# Substitutions in a minibinder against an AbiEii/AbiGii family protein

The starting design was a 70-residue minibinder modelled against a helical surface of its target, a nucleotidyl transferase AbiEii/AbiGii toxin family protein from Eubacteriales.

Starting design: NALSDEEIDFFVDALKKLKSMKSKDRKKGLEEILKEFRKKGYDSDDIIKALTGEVERLNKKDEEEEEDDN

Target: MNNLVLKKVAKSLNDFNCMWAIGGSTLLNHYGLVEEPKDIDILVNPKDTENVKLAMNEIGKPLEVVNNSDKFKSDDFFRYDVDGTEVEFMVGFRIKCEDSLYEVIFDEESIVSTVLKDEVKINLMSLEDWFVIYHVLGDPKNRTHLISKYFEKNGVSYKNILIRNLNLQMPEYIKNEILKLISY

The predicted pose of the binder on its target:
């Protein structure tokens, strides 16, 4: 992962007072679960979508997006090139899974940690949220296994995130997986 | 509305109690659990909704197992 670009993006988003956090492979890389993700994945609160675009226009160029999947029903999805690195933004992230429409909650509780990189705050989503998101996505790269192994070694830190996910639309087998983690 | 450790522990204990109950007793058991939850000063809507949904899931699962046995 390009840490210089992540820091540059984080500083601009923070200067514009945006509610944002890293997710996806960017988050998993922070926990050492995946190596060298090519893109930076960021979630944004829908209220800040236009501020995020203003902040990103200061440091990069918008890229065209081609949506070739019917399973994504998000409010917005956009990409920027920042110094040769793609930065992806998910807004009102929604995923169709079987007969369910799963909506990722992204609010203040979703930001479970903040780390400093050279005095720049970087906001983190939880592995608990991404455990559920990867299950809903069909887990094509077997990410849920990596997260489960992390929980076996380190425990489940944010059971509140798992509990509120139980109240969202998803296939029953995924709720069973969540309940297993809550019982740890 | 962040959940306290005490609310989470209550939820985990409540799940165990509900699972151990017979299907016919779970609705009344849930009412008693939620009364105790509120008596302790807890007010998480996430927990209330999740416990309610769990009773429905457990009862539906028990019905499906009985039908398969017949």
């Amino acid at each position: 992962m390009n840490n210089l670009v992540l820091k540059k993006v984080a500083k601009s988003l923070n200067d514009f007072n945006c509610m944002w956090a890293i997710g996806g492979s960017t988050l998993l890389n922070h926990y050492g679960l995946v190596e060298e993700p090519k893109d930076i994945d960021i979630l944004v609160n829908p209220k800040d979508t236009e501020n995020v675009k203003l902040a990103m226009n200061e440091i990069g160029k918008p890229l065209e997006v081609v949506n070739n999947s019917d399973k994504f029903k998000s409010d917005d999805f956009f990409r920027y090139d920042v110094d040769g690195t793609e930065v992806e933004f998910m807004v009102g992230f929604r995923i169709k899974c079987e007969d369910s429409l799963y909506e990722v909650i992204f609010d203040e509780e979703s930001i479970v940690s903040t780390v400093l990189k050279d005095e720049v705050k970087i906001n983190l989503m939880s592995l608990e949220d991404w455990f559920v998101i990867y299950h809903v996505l069909g887990d094509p790269k077997n990410r849920t296994h990596l997260i489960s192994k992390y929980f076996e070694k380190n425990g489940v830190s944010y059971k509140n995130i798992l509990i509120r996910n139980l109240n969202l639309q998803m296939p029953e087998y995924i709720k069973n997986e969540i309940l297993k983690l809550i019982s740890y | 509305n962040a959940l306290s450790d005490e609310e989470i522990d209550f939820f985990v204990d409540a799940l165990k109690k509900l699972k151990s109950m017979k299907s016919k007793d779970r609705k009344k058991g849930l009412e008693e659990i939620l009364k105790e939850f509120r008596k302790k000063g807890y007010d998480s809507d996430d927990i209330i909704k999740a416990l309610t949904g769990e009773v429905e899931r457990l009862n539906k699962k028990d019905e499906e197992e009985e039908e398969d046995d017949n």

In the binder's N-terminal loop, Asn1 and Ala2 made backbone hydrogen bonds to target Glu109, and Leu3 rested on Asn160. From helix 1, Ile8 met target Lys159, while Phe11 covered the target's hydrophobic Ile163, Leu166 and Ile182. From helix 3, Asp46, Ala50 and Arg57 lay against target Arg164, Leu166 and Glu172, respectively. Asp46 and Ala50 also made backbone hydrogen bonds to target Asn167.

All structures and effects on binding were computed, not measured. Each variant was built on the running best, initially the starting design, and compared with it.

## Lys49Ile and Glu54Lys

With Lys49Ile and Glu54Lys, predicted binding to the target got much worse. The original helix 3 residues had only grazed target Asn167 and Leu179, respectively, yet the variant could not be placed reliably. Those light contacts did not explain the loss, and the two substitutions were not separated.

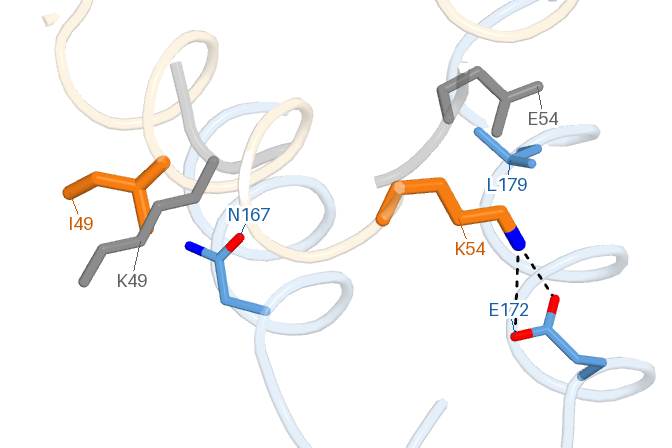
Lys49Ile and Glu54Lys, with old side chains in gray, new ones in orange, and target Asn167, Glu172 and Leu179 in blue. Dashes in these pictures mark polar contacts in a single prediction; the description keeps to bonds found in a majority of the models.

## Phe11Val, Asp46Ser, Ile47Phe and Arg57Tyr

When Phe11Val, Asp46Ser, Ile47Phe and Arg57Tyr were combined, modelled binding went down sharply. No dependable arrangement of the complex emerged. Valine probably covered less of the hydrophobic patch than Phe11, but the helix 3 residues facing target Arg164, Ile163 and Glu172 had changed too.

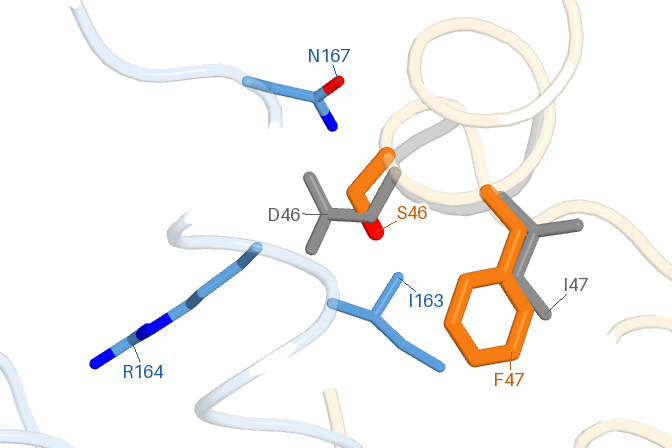
Asp46Ser and Ile47Phe, overlaid on the earlier pose, near target Ile163, Arg164 and Asn167.

## Arg57Leu

For the Arg57Leu variant, the computed strength of binding shrank. Leucine still lay against target Glu172, but it replaced a long, positive side chain with a shorter, branched, neutral one, plausibly a poorer partner for an acidic residue.

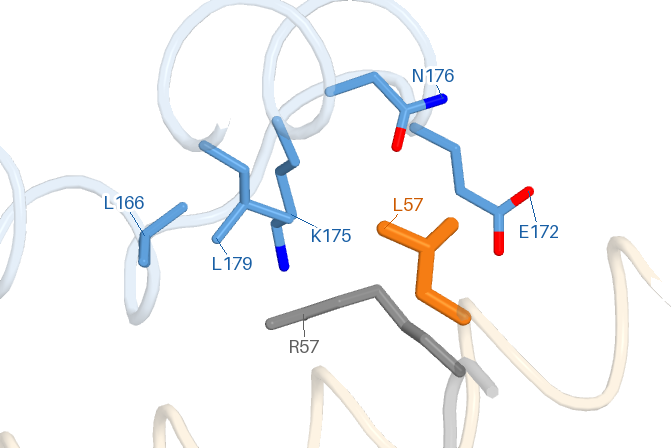
Arg57Leu among target Leu166, Glu172, Lys175, Asn176 and Leu179.

## Ile47Val

When it came to Ile47Val, predicted binding stayed about where it was. Both side chains only brushed target Ile163, so the carbon removed from this helix 3 position apparently contributed little. The starting design remained the running best.

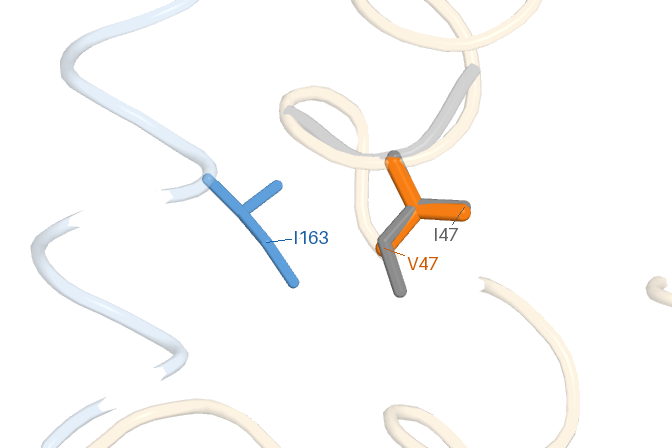
Ile47Val beside target Ile163.

## Phe11Val and Arg57Trp

With Phe11Val and Arg57Trp, expected binding went down steeply. The binder's position became uncertain. Removing the ring from target Ile163, Leu166 and Ile182 was a likely cause, although a bulky tryptophan beside target Glu172 could also have contributed.

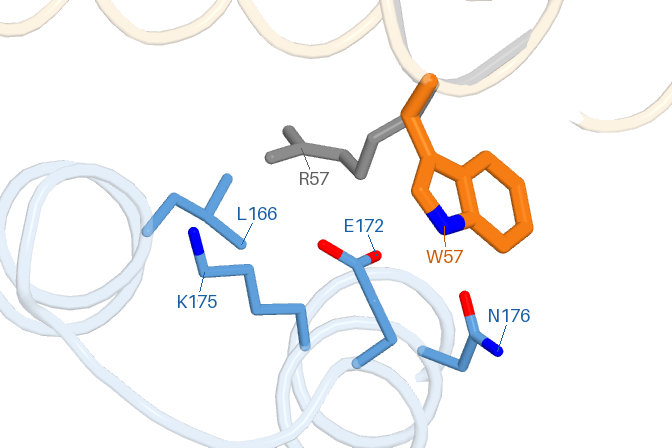
Arg57Trp, overlaid on the earlier pose, near target Leu166, Glu172, Lys175 and Asn176.

## Ala50Leu

For the Ala50Leu variant, the predicted strength of binding shrank greatly. Leucine pressed against target Leu166 and Asn167, but both helix 3 backbone hydrogen bonds to Asn167 disappeared, as did the contact of binder Asp46 with target Arg164. Binder Leu3 and Ile8 also changed their contacts. The larger side chain probably kept helix 3 from seating closely.

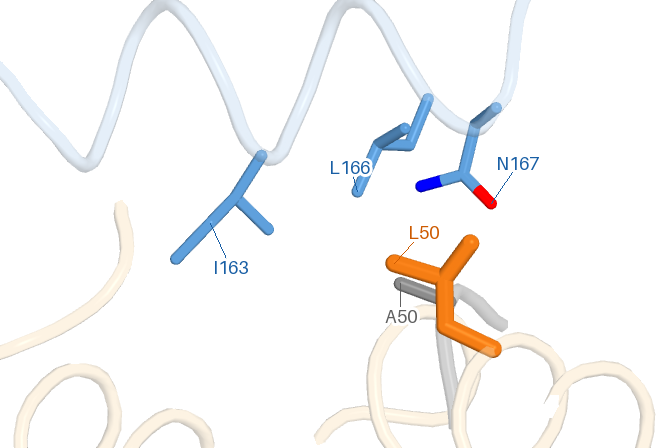
Ala50Leu with target Ile163, Leu166 and Asn167.

## Ala2Lys, Leu3Val, Val12Met and Ile47Val

With Ala2Lys, Leu3Val, Val12Met and Ile47Val, modelled binding got better. Lys2 kept the backbone hydrogen bond to target Glu109 and now also packed against it, bringing a positive side chain to an acidic one. Val3 retained target Asn160, which binder Ile8 now reached as well. Met12 only skimmed target Lys159 and Ile182, and Val47 stayed in faint contact with Ile163. Lys2 was a plausible contributor, though it was not introduced alone. All four substitutions entered the running best.

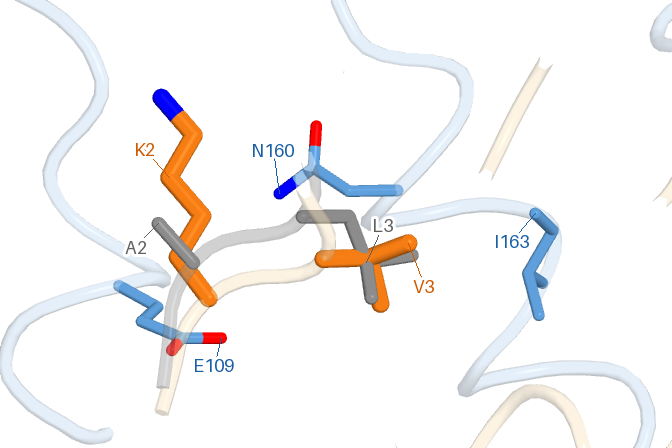
Ala2Lys and Leu3Val near target Glu109, Asn160 and Ile163.

## Lys49Arg

After Lys49Arg, computed binding essentially stayed put. Arginine made fuller contact with target Asn167 than lysine had, and binder Met12 settled against target Ile182. The added contact brought no clear benefit, and the substitution was not kept.

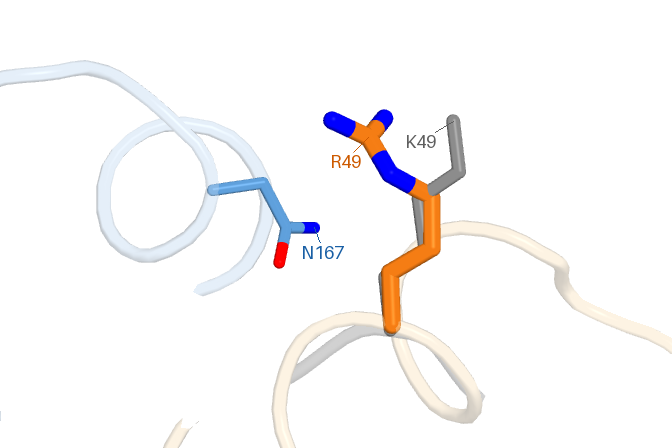
Lys49Arg beside target Asn167.

## Lys2Glu

For the Lys2Glu variant, the expected strength of binding shrank. Glutamate preserved the backbone hydrogen bond and the packing with target Glu109, but placed two negative charges close together. Repulsion was therefore the likely cause.

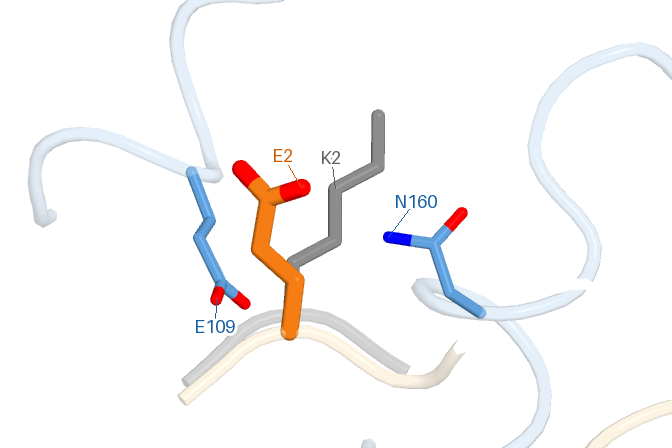
Lys2Glu with target Glu109 and Asn160.

## Ser4Tyr, Glu6Lys, Glu7Gln and Val47Leu

When it came to Ser4Tyr, Glu6Lys, Glu7Gln and Val47Leu, predicted binding got far worse. In the loop, Tyr4 gained a contact with target Asn160, while binder Val3 and Ile8 lost theirs and Lys2 stopped packing against target Glu109. Leu47 engaged target Ile163 more fully, and helix 1 positions 6 and 7 had no lasting contact before or after. Tyrosine may have displaced the loop, but its effect was not isolated.

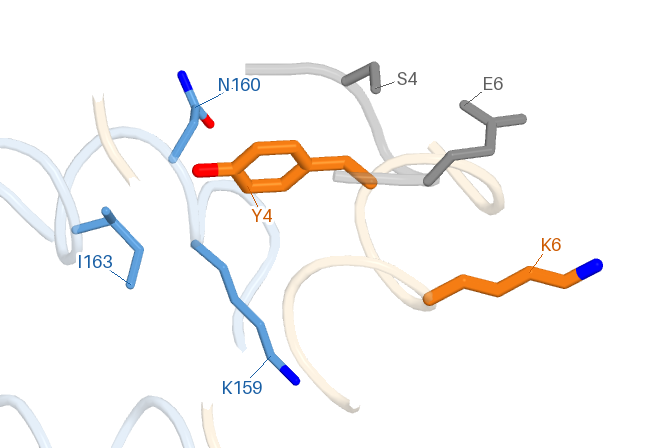
Ser4Tyr and Glu6Lys with target Lys159, Asn160 and Ile163.

## Ala50Gly and Glu54Pro

With Ala50Gly and Glu54Pro, modelled binding went down markedly. The complex had no trustworthy geometry. Glycine removed the methyl group facing target Leu166, and proline removed a backbone hydrogen bond donor. Both residues tend to destabilize helices, so helix 3 may have been disrupted.

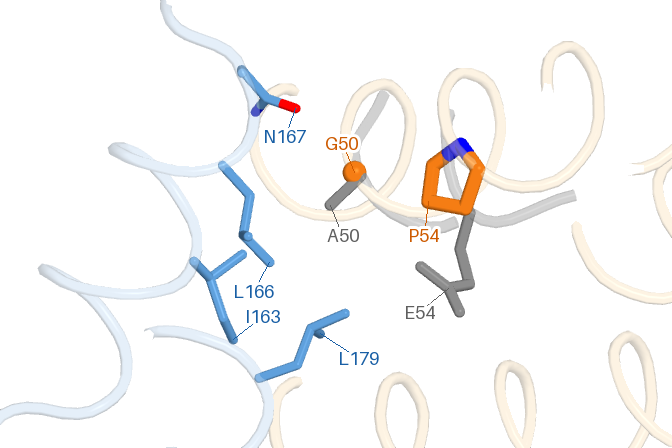
Ala50Gly and Glu54Pro near target Ile163, Leu166, Asn167 and Leu179.

## Ala50Leu in the Lys2 background

For Ala50Leu on the updated running best, the computed strength of binding again shrank greatly. Leucine met target Leu166 and Asn167 without alanine's backbone hydrogen bond. Binder Phe11 moved from target Ile182 to Leu179, and Lys2 and Ile8 lost their packing with target Glu109 and Asn160. Bulk here appeared to disturb even distant contacts.

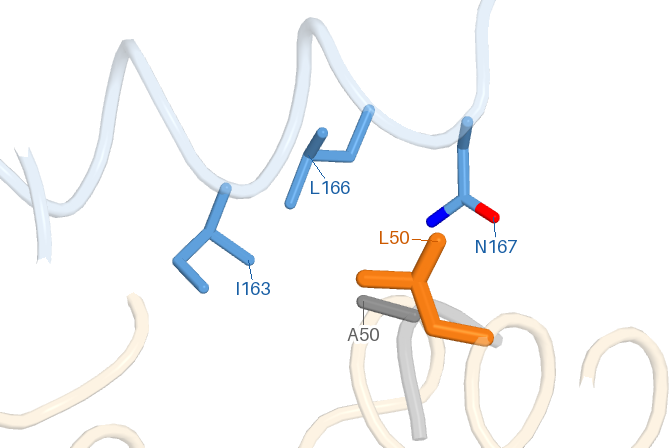
Ala50Leu beside target Ile163, Leu166 and Asn167.

## Phe11Trp

With Phe11Trp, predicted binding got much worse. Phenylalanine had rested on target Ile163 and Ile182, whereas tryptophan sat on Leu166 and the binder shifted. Binder Lys2, Ile8 and Asp46 lost packing with target Glu109, Asn160 and Arg164, suggesting that the larger ring fitted the patch poorly.

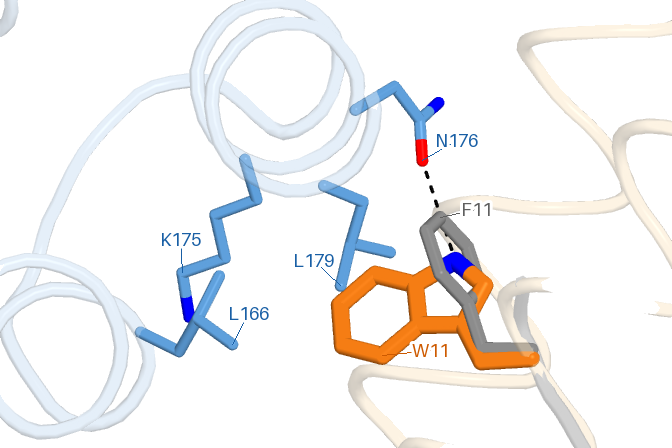
Phe11Trp, with the old binder overlaid on the new pose, near target Leu166, Lys175, Asn176 and Leu179.

## Val47Ala and Ala50Leu

When Val47Ala accompanied Ala50Leu, expected binding went down sharply. No credible placement was found. Trimming the side chain one helical turn away evidently did not compensate for leucine at position 50.

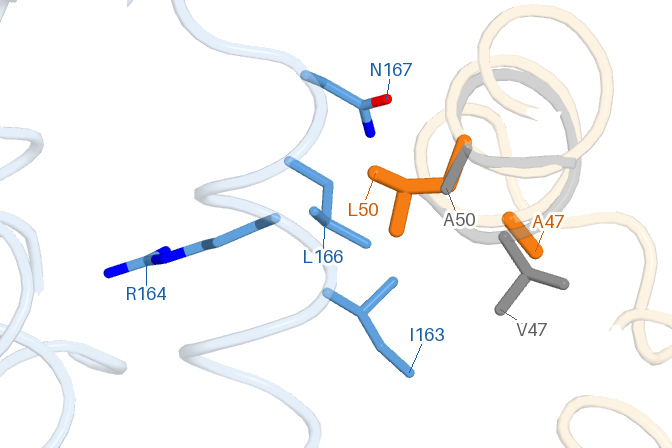
Ala50Leu and Val47Ala, overlaid on the earlier pose, near target Ile163, Arg164, Leu166 and Asn167.

## Met12Ile

For the Met12Ile variant, the predicted strength of binding grew. Methionine had made only glancing contact with target Lys159 and Ile182, whereas isoleucine nestled against Ile182. Its branched, less flexible side chain probably extended the hydrophobic face of helix 1 beside Phe11. This variant became the running best.

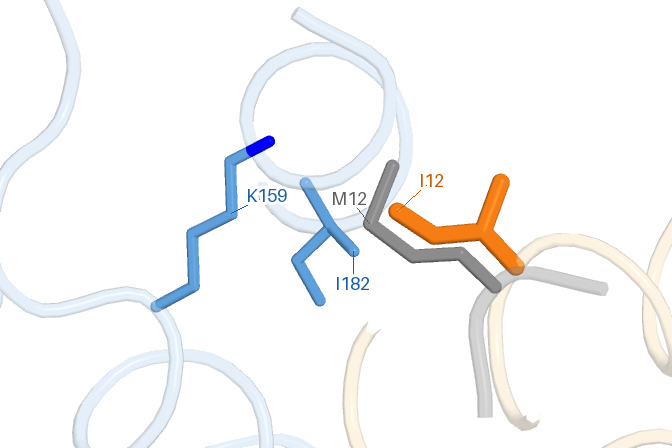
Met12Ile with target Lys159 and Ile182.

## Glu54Tyr and Arg57Met

When it came to Glu54Tyr and Arg57Met, modelled binding got better. Tyr54 lay against target Leu179, which glutamate had scarcely reached. Met57 kept contact with target Glu172 and Lys175 but gave up the salt bridge to Glu172 that arginine made in the running best. An aromatic ring against leucine may have outweighed that loss, although neither substitution was tested alone. Both were carried forward.

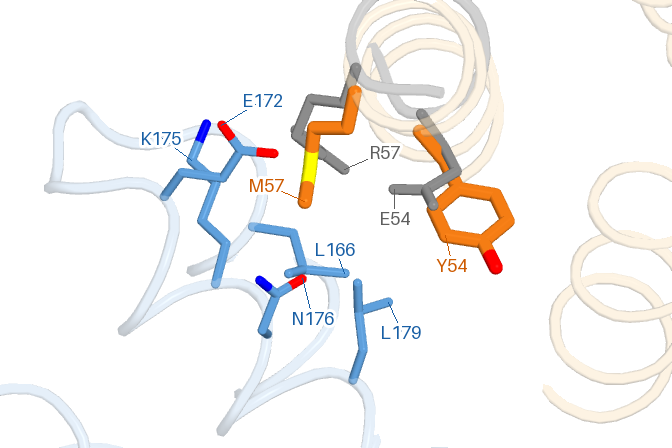
Arg57Met and Glu54Tyr among target Leu166, Glu172, Lys175, Asn176 and Leu179.

## Phe11Trp and Val47Met

With Phe11Trp and Val47Met, computed binding went down steeply. Trp11 retained target Ile163, Leu166 and Ile182, and Met47 made closer contact with Ile163, but binder Lys2 and Ile8 came away from target Asn160. The added bulk may have loosened the N-terminal end of the interface, consistent with Phe11Trp alone.

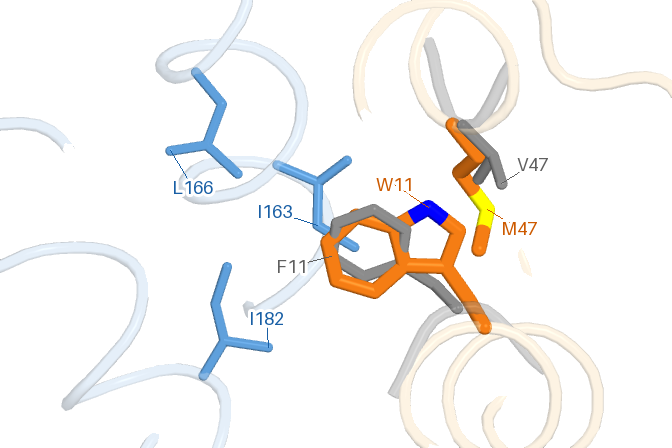
Phe11Trp and Val47Met with target Ile163, Leu166 and Ile182.

## Lys2Arg and Lys61Arg

For the Lys2Arg and Lys61Arg variant, the predicted strength of binding persisted with little change. Arg2 kept target Glu109 but lost Asn160. On helix 3, where Lys61 had no consistent contact, Arg61 formed a salt bridge with target Glu172 and a hydrogen bond to Asn176. Gains and losses may have cancelled, and neither substitution was kept.

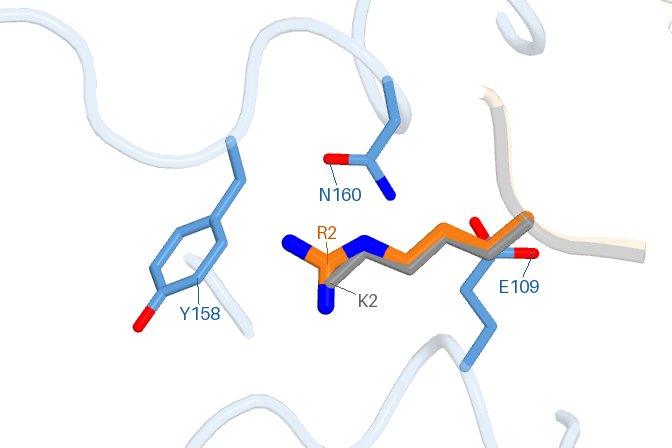
Lys2Arg near target Glu109, Tyr158 and Asn160.

## Final design and the target's preferences

The best design overall carried Ala2Lys, Leu3Val, Val12Ile, Ile47Val, Glu54Tyr and Arg57Met. It was predicted to bind far better than the starting design, with a confidently modelled interface.

Final design: NKVSDEEIDFFIDALKKLKSMKSKDRKKGLEEILKEFRKKGYDSDDVIKALTGYVEMLNKKDEEEEEDDN

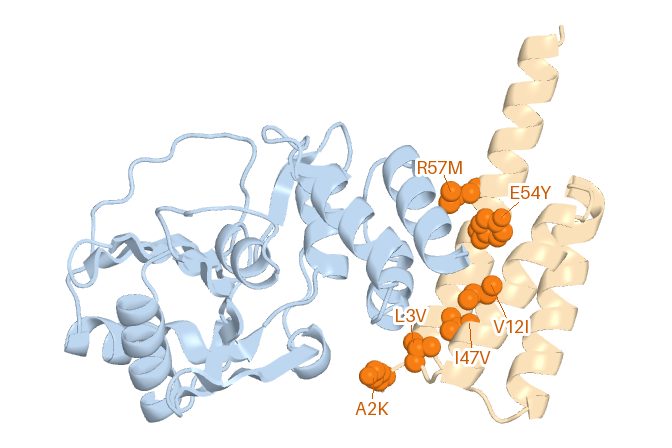
The final complex, with the target in pale blue, the binder in pale orange, and side chains that differ from the start as orange spheres.

The predictions favored a closely fitted hydrophobic face on the binder: Phe11 over target Ile163, Leu166 and Ile182, branched Ile12 against Ile182, and Leu15 and aromatic Tyr54 against Leu179. On helix 3, they favored a small alanine at position 50, which together with Asp46 preserved the backbone hydrogen bonds to target Asn167. Binder position 47 accepted valine or isoleucine, and position 57 suited a long, flexible side chain beside target Glu172, either arginine or, alongside Tyr54, methionine. Near the N-terminus, they favored a positive residue at position 2 beside target Glu109, with Val3 and Ile8 against target Asn160.

They disfavored leucine at binder positions 50 and 57, tryptophan at 11 and a negative charge at 2. Valine at 11, tyrosine at 4 and helix-breaking residues in helix 3 also fared poorly, although they appeared only in combinations. Additional contacts generally did not improve predicted binding when they displaced existing ones.